The surface that the binder covers on this target, a toxin from the Bacteroidota/Chlorobiota group, is mostly helical, with smaller contributions from loops and a strand. The binder is an antibody Fv made of a VH and a VL chain.

Target sequence: MVEIRFTRKAVEDLSDIWNYTADRWSERQADIYYRLLIASCRKLAGNPVLFGREYKELGEKVYGFKVNKHIVFYRIPDDGAIEVVRILHERMDLSNRFVD

Starting design: VH: DVQLQESGPSLVKPSQTLSLTCSVTGDSITSDEWSWIRKFPGNRLEYMGYVNYSGSTDYNPSLKSRISITRDTSKNQYYLDLNSVTTEDTATYYCANNDNLYWGQGTLVTVSA VL: DIVLTQSPATLSVTPGNSVSLSCRASQSVDLYLHWYQQKSHESPRLLIKAAEILASGIPSRFSGSGSGTDFTLSINSVETEDFGMYFCQQSWSWPTTFGGGTKLEIK

Here is the predicted structure of the unmutated complex.
Amino acid sequence: MVEIRFTRKAVEDLSDIWNYTADRWSERQADIYYRLLIASCRKLAGNPVLFGREYKELGEKVYGFKVNKHIVFYRIPDDGAIEVVRILHERMDLSNRFVD
Amino acid sequence: DVQLQESGPSLVKPSQTLSLTCSVTGDSITSDEWSWIRKFPGNRLEYMGYVNYSGSTDYNPSLKSRISITRDTSKNQYYLDLNSVTTEDTATYYCANNDNLYWGQGTLVTVSA
Amino acid sequence: DIVLTQSPATLSVTPGNSVSLSCRASQSVDLYLHWYQQKSHESPRLLIKAAEILASGIPSRFSGSGSGTDFTLSINSVETEDFGMYFCQQSWSWPTTFGGGTKLEIK
């Protein structure tokens, strides 16, 4: 099974998504959505090239995998792991928000 | 508002190629992944395959080299070709997007001599 | 291929009562289990995405639960418009597969 690593920015994105969802709906819905995001990363680890789309506009070898209204952005380092670098809402200004 | 509509023949003879068109309105065909799904008599559903954002395809192994899914971005359409059909290919054929949120109405294709 | 087994095959219910439909996977599909409704002469309609997420426009009397191999679709206080076929689908492993369906009919 492919190793999954999260950058500090990706962990912050997960926390922000949880807090936003909990504020707008409920803690229960936030937990459900968090579980879906983590499960989606496990699915992605099964075949990271097949499931992802390359986002050349965001950088060299940056891939994205859509989960509901968010996109999980990742790279595939030389050791074959998956490095999740950002998790951003699909309607965000991705070019500006990706590098934050 | 995204809408999908299947079109093609309702009757195909054994050993011929079944060819269907899905016309997509309300969104660009390059904005999503698009699939073909069929429902056999007796309510069994089969996911046949899809074409992704880049135009790459993946097919159900049960259909092997008999299936081809292609698209024409200028017409906003995608297509199903199923070669060498038999009476076992009689089914209602649906086009749908990746999340299976949008489905066409379905078209019954009967394979009969 | 991952086999999805739905039970019961047919479920008869009086409107106003609640029901639960089962979908069991031959191996884990994590949360990637989806539920569809199909009424006579209509296309399938997505009800529940990823085990528990209610699809847009779907009444709150529908709910989903489960993970791994055992999943349930619940309909609280069945209405006459709810009768028809219900299918589960896994999208965890290729090829994507469907269950054999449960027919919900008036008692």

All structures and binding outcomes here are computed predictions, and none has been measured. Residues are numbered sequentially along each chain, and binder residues carry the label VH or VL. Each variant is made from the best design so far and compared with it.

Q: The starting design has no reliably modelled pose, so the contacts of VH N100 in CDR-H3 are unknown. Would the VH N100->D variant bind the target less well?

A: No, it is predicted to bind better, and the substitution is kept. The aspartate adds a negative charge but makes no steady target contact in this model, so direct contacts do not explain the gain.

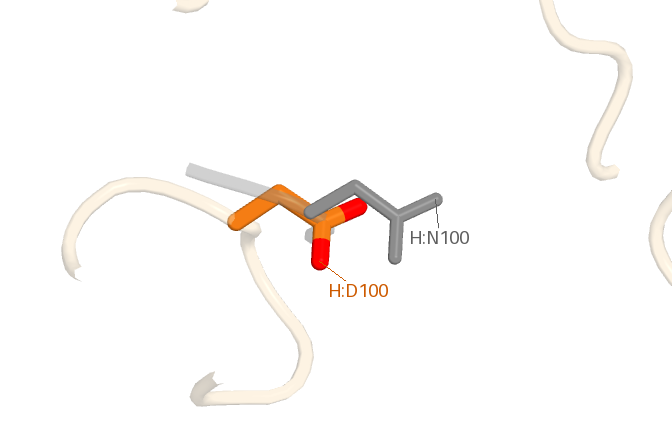
VH N100->D, with the old side chain gray and the new one orange; target residues, blue in close-ups, are too distant to appear here. The close-ups each come from a single predicted structure, whose polar contacts are dashed; a bond that most other predictions lack is treated as absent in the text.

Q: VH Y53 in CDR-H2 rests against target R53, a loop residue. What does VH Y53->Q do to target engagement?

A: Predicted engagement is weaker, and the tyrosine stays. The variant has no dependable pose. An aromatic ring offers arginine a broad, flat face, which flexible glutamine probably cannot replace.

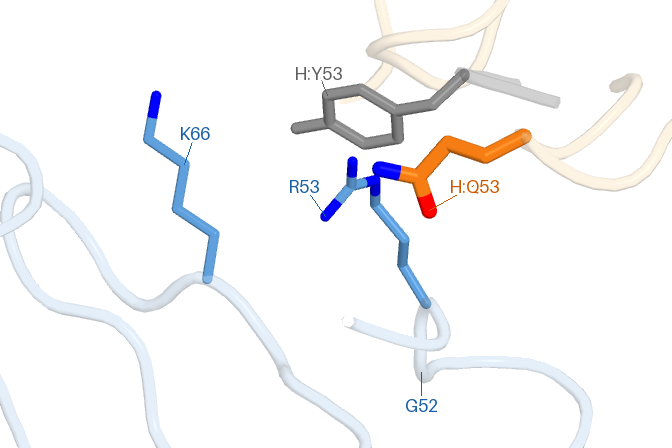
VH Y53->Q beside target G52, R53 and K66.

Q: VL E52 in CDR-L2 forms salt bridges with target R28 and R35 and lies against target I32. How does VL E52->R affect complex formation?

A: Complex formation is predicted to be strongly disfavoured, so the glutamate remains. No convincing pose emerges, likely because reversing the charge turns attraction to two arginines into repulsion.

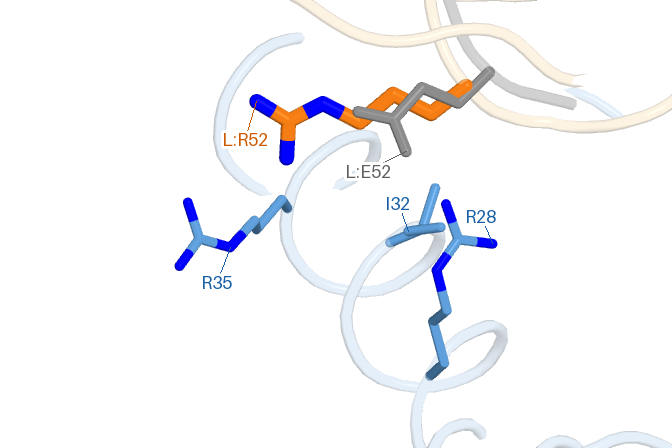
VL E52->R with target R28, I32 and R35.

Q: In CDR-L1, VL L31 contacts target R35, L36 and A39. VL Y32 covers target L36, A39, S40 and K43 and hydrogen-bonds to that serine. Would a variant with VL L31->V and VL Y32->F bind less well?

A: Yes, it is expected to bind less well, and neither substitution is kept. Its pose is uncertain. Valine shortens the reach toward the helix and phenylalanine removes a hydroxyl, but this pair cannot show which matters.

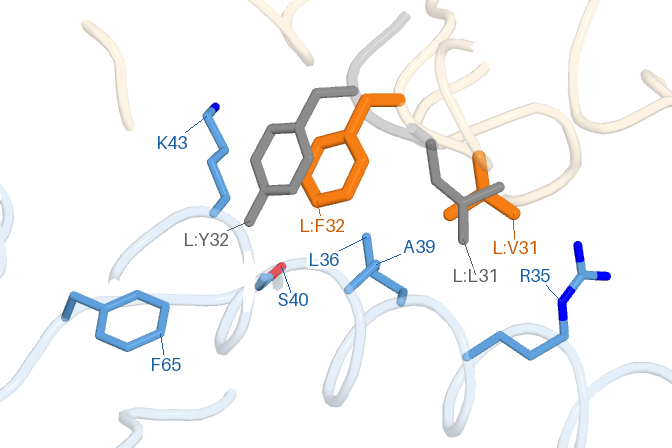
VL L31->V and VL Y32->F near target R35, L36, A39, S40 and K43.

Q: VL T96 in CDR-L3 has no lasting contact with the target. What is the consequence of VL T96->Y for engagement?

A: Engagement is predicted to strengthen, and the tyrosine is carried forward. It just grazes target K43. The larger ring may fill space at the interface, though so faint a contact explains little.

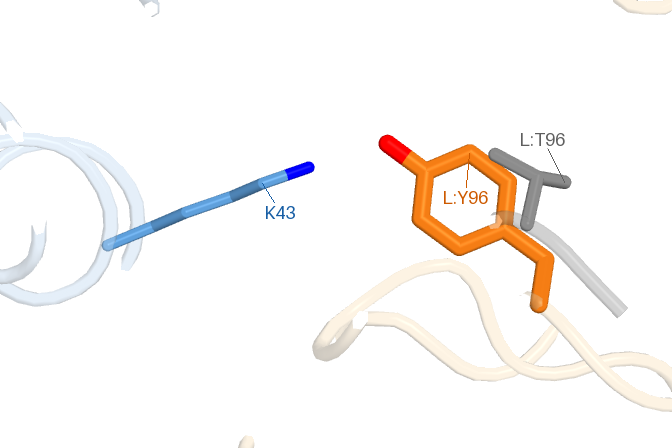
VL T96->Y and target K43.

Q: VH S31 in CDR-H1 has no steady target partner, while VL S91 in CDR-L3 makes a backbone hydrogen bond to target K43. What do VH S31->E and VL S91->D together do to complex formation?

A: The prediction favours it, and both are kept. VH E31 gains a salt bridge with target R53 and VL D91 preserves the backbone bond, although VL Y32 loses touch with target A39. Extra negative charge plausibly suits this basic surface, but neither substitution can take the credit alone.

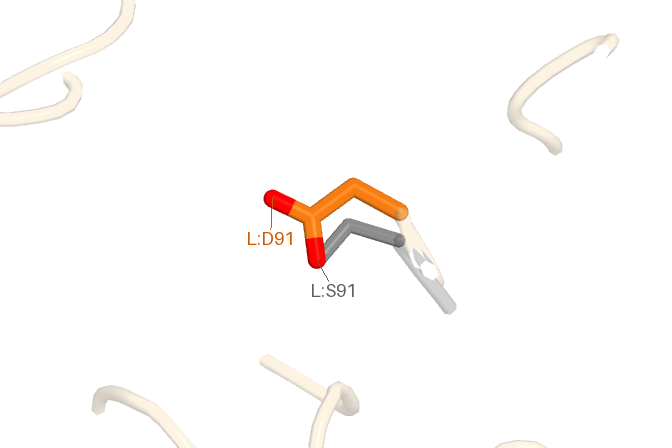
VL S91->D, with no target residue near enough to be drawn.

Q: VH E31 and VH Y53 both meet target R53. In CDR-L2, VL A50 touches target L36, while VL E52 contacts target I32 and pairs with target R35. Would combining VH E31->L, VH Y53->F, VL A50->L and VL E52->D weaken binding?

A: Yes, predicted binding is far weaker, and all four are dropped. The variant cannot be placed reliably. Losing a salt bridge, crowding a small residue's site and shortening an acid could each contribute.

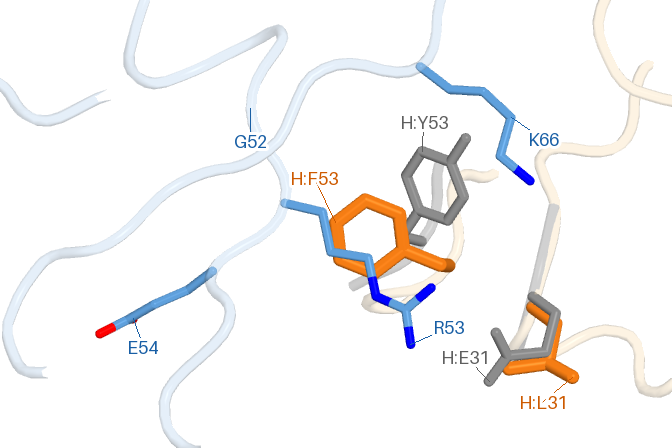
VH Y53->F and VH E31->L overlaid on the earlier design's pose, with target G52, R53, E54 and K66.

Q: VL and VH both have loop residues that make no steady target contact, among them VH L101 in CDR-H3. What does VH L101->G mean for engagement?

A: Modelled engagement weakens, so the leucine stays. Glycine makes no steady contact either, leaving the result unexplained at the interface. It may loosen the loop or remove packing within the antibody.

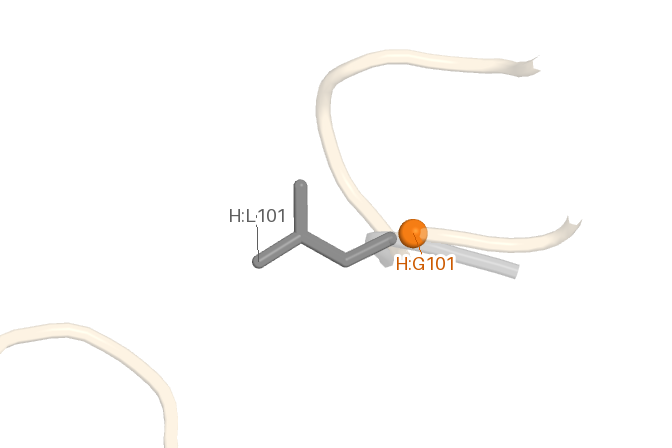
VH L101->G, with no target residue within drawing distance.

Q: VL Y32 now lies against target S40 and K43 and hydrogen-bonds to the former. How does complex formation respond to VL Y32->S?

A: It is predicted to be much less favourable, and the variant is set aside. No trustworthy pose is found. Serine retains a hydroxyl but is probably too short to cover the helix as the ring does.

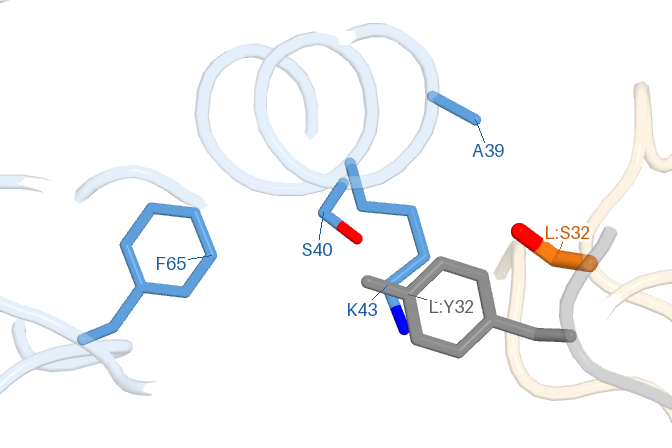
VL Y32->S facing target A39, S40, K43 and F65.

Q: Would VL Y32->F, replacing the same tyrosine against target S40 and K43, bind less well than the best design so far?

A: No, it is predicted to bind about as well, and is not adopted here. Phenylalanine contacts target A39, S40 and K43 without the hydrogen bond. VL I53 settles onto target I32 and L36, while VL A50 leaves the latter. The ring seems to matter more than its hydroxyl, which casts suspicion on VL L31->V in the earlier pair.

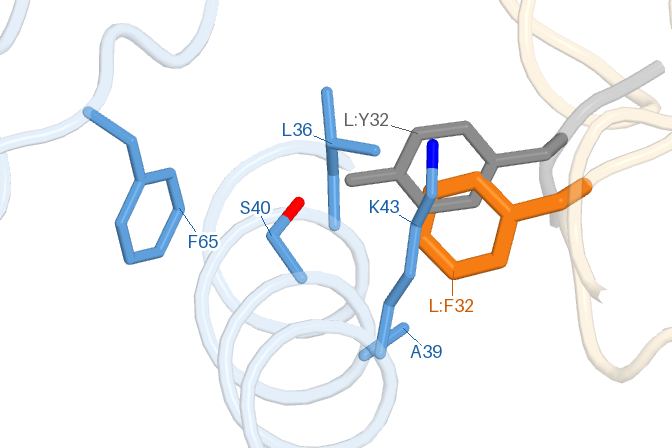
VL Y32->F among target L36, A39, S40, K43 and F65.

Q: VH D58 in CDR-H2 only brushes target L50. What follows for engagement from VH D58->H?

A: Predicted engagement hardly changes, and the best design so far stands. Histidine sits more fully against target L50 and VL Y32 regains target A39, but VH D99 loses its contact with target K66. These changes may offset each other.

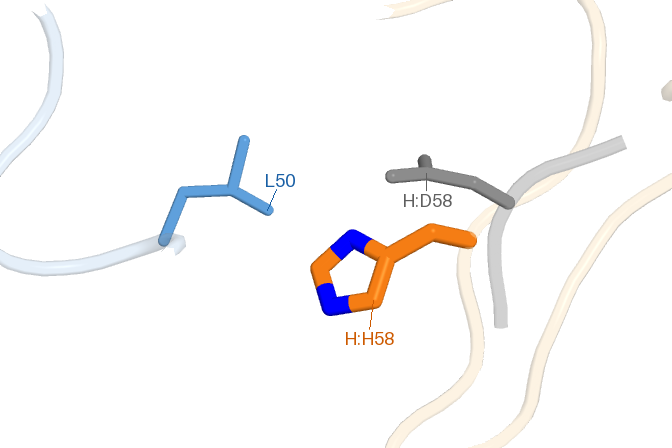
VH D58->H next to target L50.

Q: VL L31 rests on target R35 and A39, and VL I53 in CDR-L2 skims target I32, Y33 and L36. How do VL L31->F and VL I53->L together affect complex formation?

A: It is computed to be strongly disfavoured, and the pair is discarded. There is no reliable pose to inspect. Phenylalanine may be too bulky at VL position 31, although its effect is not isolated.

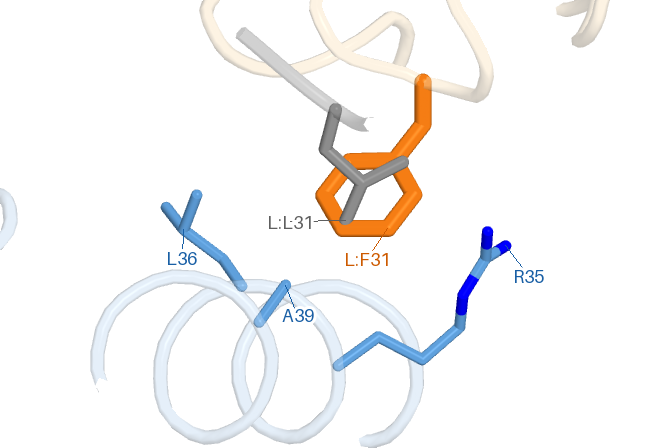
VL L31->F with target R35, L36 and A39.

Q: VL W92 in CDR-L3 lies along target R42 and K43, while VL Y32 meets target S40 and K43. Would a variant with VL Y32->V and VL W92->F bind less well?

A: Yes, weaker binding is predicted, and neither is kept. The pose shifts: VL V32 contacts only target A39, VL F92 retains both of the tryptophan's partners, and VL I53 gains packing against target I32. Reduced coverage of the helix is a plausible cause, and either smaller side chain could contribute.

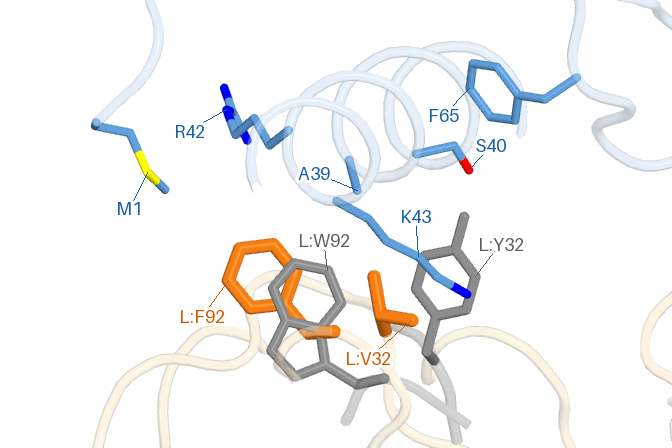
VL Y32->V and VL W92->F near target A39, S40, R42 and K43.

Q: In the best design so far, VH Y53 contacts target R53, VH D100 forms a salt bridge with target K69, VL Y32 meets target S40 and K43, and VL Y96 grazes that last lysine. What happens to engagement with VH Y53->D, VH D100->T, VL Y32->R and VL Y96->F?

A: Expected engagement falls sharply, and all four are left behind. The model finds no dependable pose. Two contacting rings and a salt-bridging acid disappear, and a positive charge arrives near target K43. Any of these could hurt.

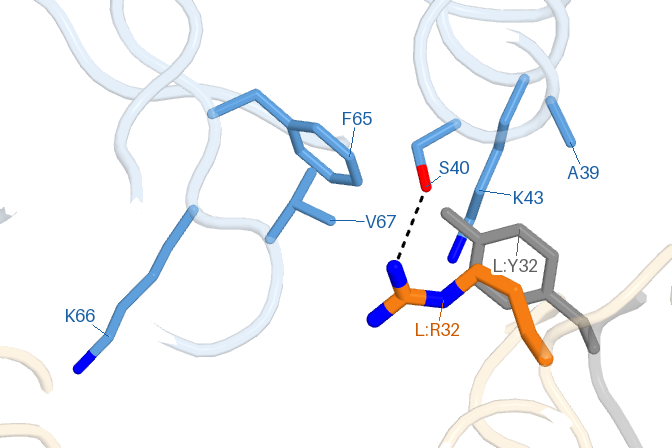
VL Y32->R with target A39, S40, K43, F65, K66 and V67.

Q: VL Y32->A trims the side chain facing target S40 and K43 to a methyl group. What is the outcome for complex formation?

A: It is predicted to be heavily disfavoured, so alanine is rejected. As with serine, the pose is unresolved, supporting the inference that this site needs a ring's broad surface.

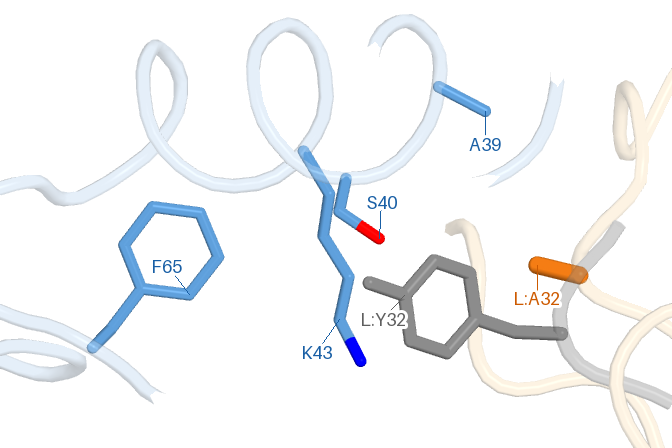
VL Y32->A opposite target A39, S40, K43 and F65.

Q: VH D58 brushes target L50, VL Y32 meets target S40 and K43, VL I53 skims target I32, Y33 and L36, and VL P95 in CDR-L3 has no steady contact. Would combining VH D58->H, VL Y32->F, VL I53->L and VL P95->L weaken binding?

A: No, the variant is predicted to bind far better, and all four are kept. VL F32 spans target L36, A39, S40 and K43, and VL L53 rests on target I32. Both VH H58 and the unchanged VL W94 press against target L50, while VL L95 has no steady partner.

Broader nonpolar packing probably helps. Since VH D58->H and VL Y32->F each change little alone, the gain seems to need one or both of the other substitutions, perhaps in combination with these two. Replacing proline might let CDR-L3 adjust, but no variant isolates that effect.

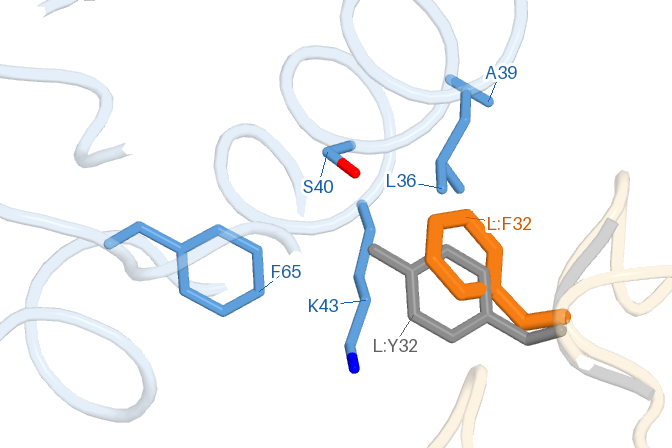
VL Y32->F in the combined variant, with target L36, A39, S40, K43 and F65.

Q: VL D30 in CDR-L1 forms a salt bridge with target R42. What is the consequence of VL D30->R for engagement?

A: Predicted engagement is far weaker, and the aspartate stays. The new arginine scarcely reaches target R42, and the pose shifts. VH D99 loses target K66, VL L31 loses target A39, and VL F32 loses target L36. Repulsion between the arginines likely disturbs the wider interface.

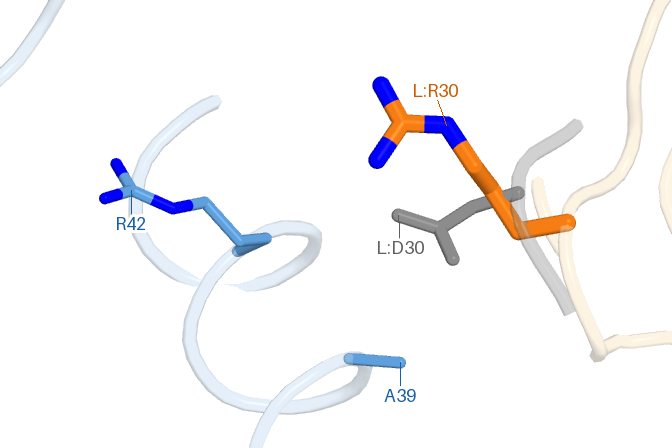
VL D30->R beside target A39 and R42.

The best design overall carries VH S31->E, D58->H and N100->D, together with VL Y32->F, I53->L, S91->D, P95->L and T96->Y. It has a confidently modelled interface and is predicted to bind far better than the start.

Final design: VH: DVQLQESGPSLVKPSQTLSLTCSVTGDSITEDEWSWIRKFPGNRLEYMGYVNYSGSTHYNPSLKSRISITRDTSKNQYYLDLNSVTTEDTATYYCANNDDLYWGQGTLVTVSA VL: DIVLTQSPATLSVTPGNSVSLSCRASQSVDLFLHWYQQKSHESPRLLIKAAELLASGIPSRFSGSGSGTDFTLSINSVETEDFGMYFCQQDWSWLYTFGGGTKLEIK

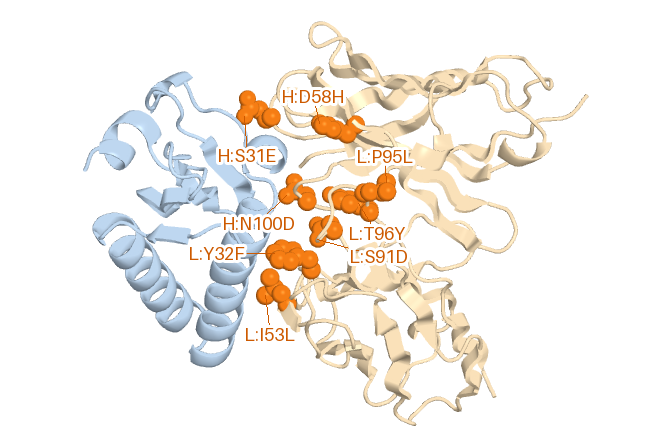
The whole final complex, with the target pale blue, the binder pale orange and side chains that differ from the start as orange spheres.

Against this target, the predictions favour acidic side chains around a nonpolar centre. In the final model, VL D30, VL E52, VL D91 and VH E31 form salt bridges with target R42, R35, K43 and R53, respectively. Along the helix, they favour an aromatic ring at VL position 32, with the hydroxyl optional. VL L31, A50, L53 and W92 complete that packing, though their individual preferences are less certain because they change only in combinations. Elsewhere, the favoured arrangement puts the ring of VH Y53 against target R53, the rings of VH H58 and VL W94 against target L50, and VH D99 against target K66.

The predictions also favour VH D100, VH L101 and VL Y96, despite little or inconsistent direct contact. They argue against arginine at VL positions 30 and 52, small side chains at VL position 32, glutamine in place of the ring at VH position 53, and glycine at VH position 101.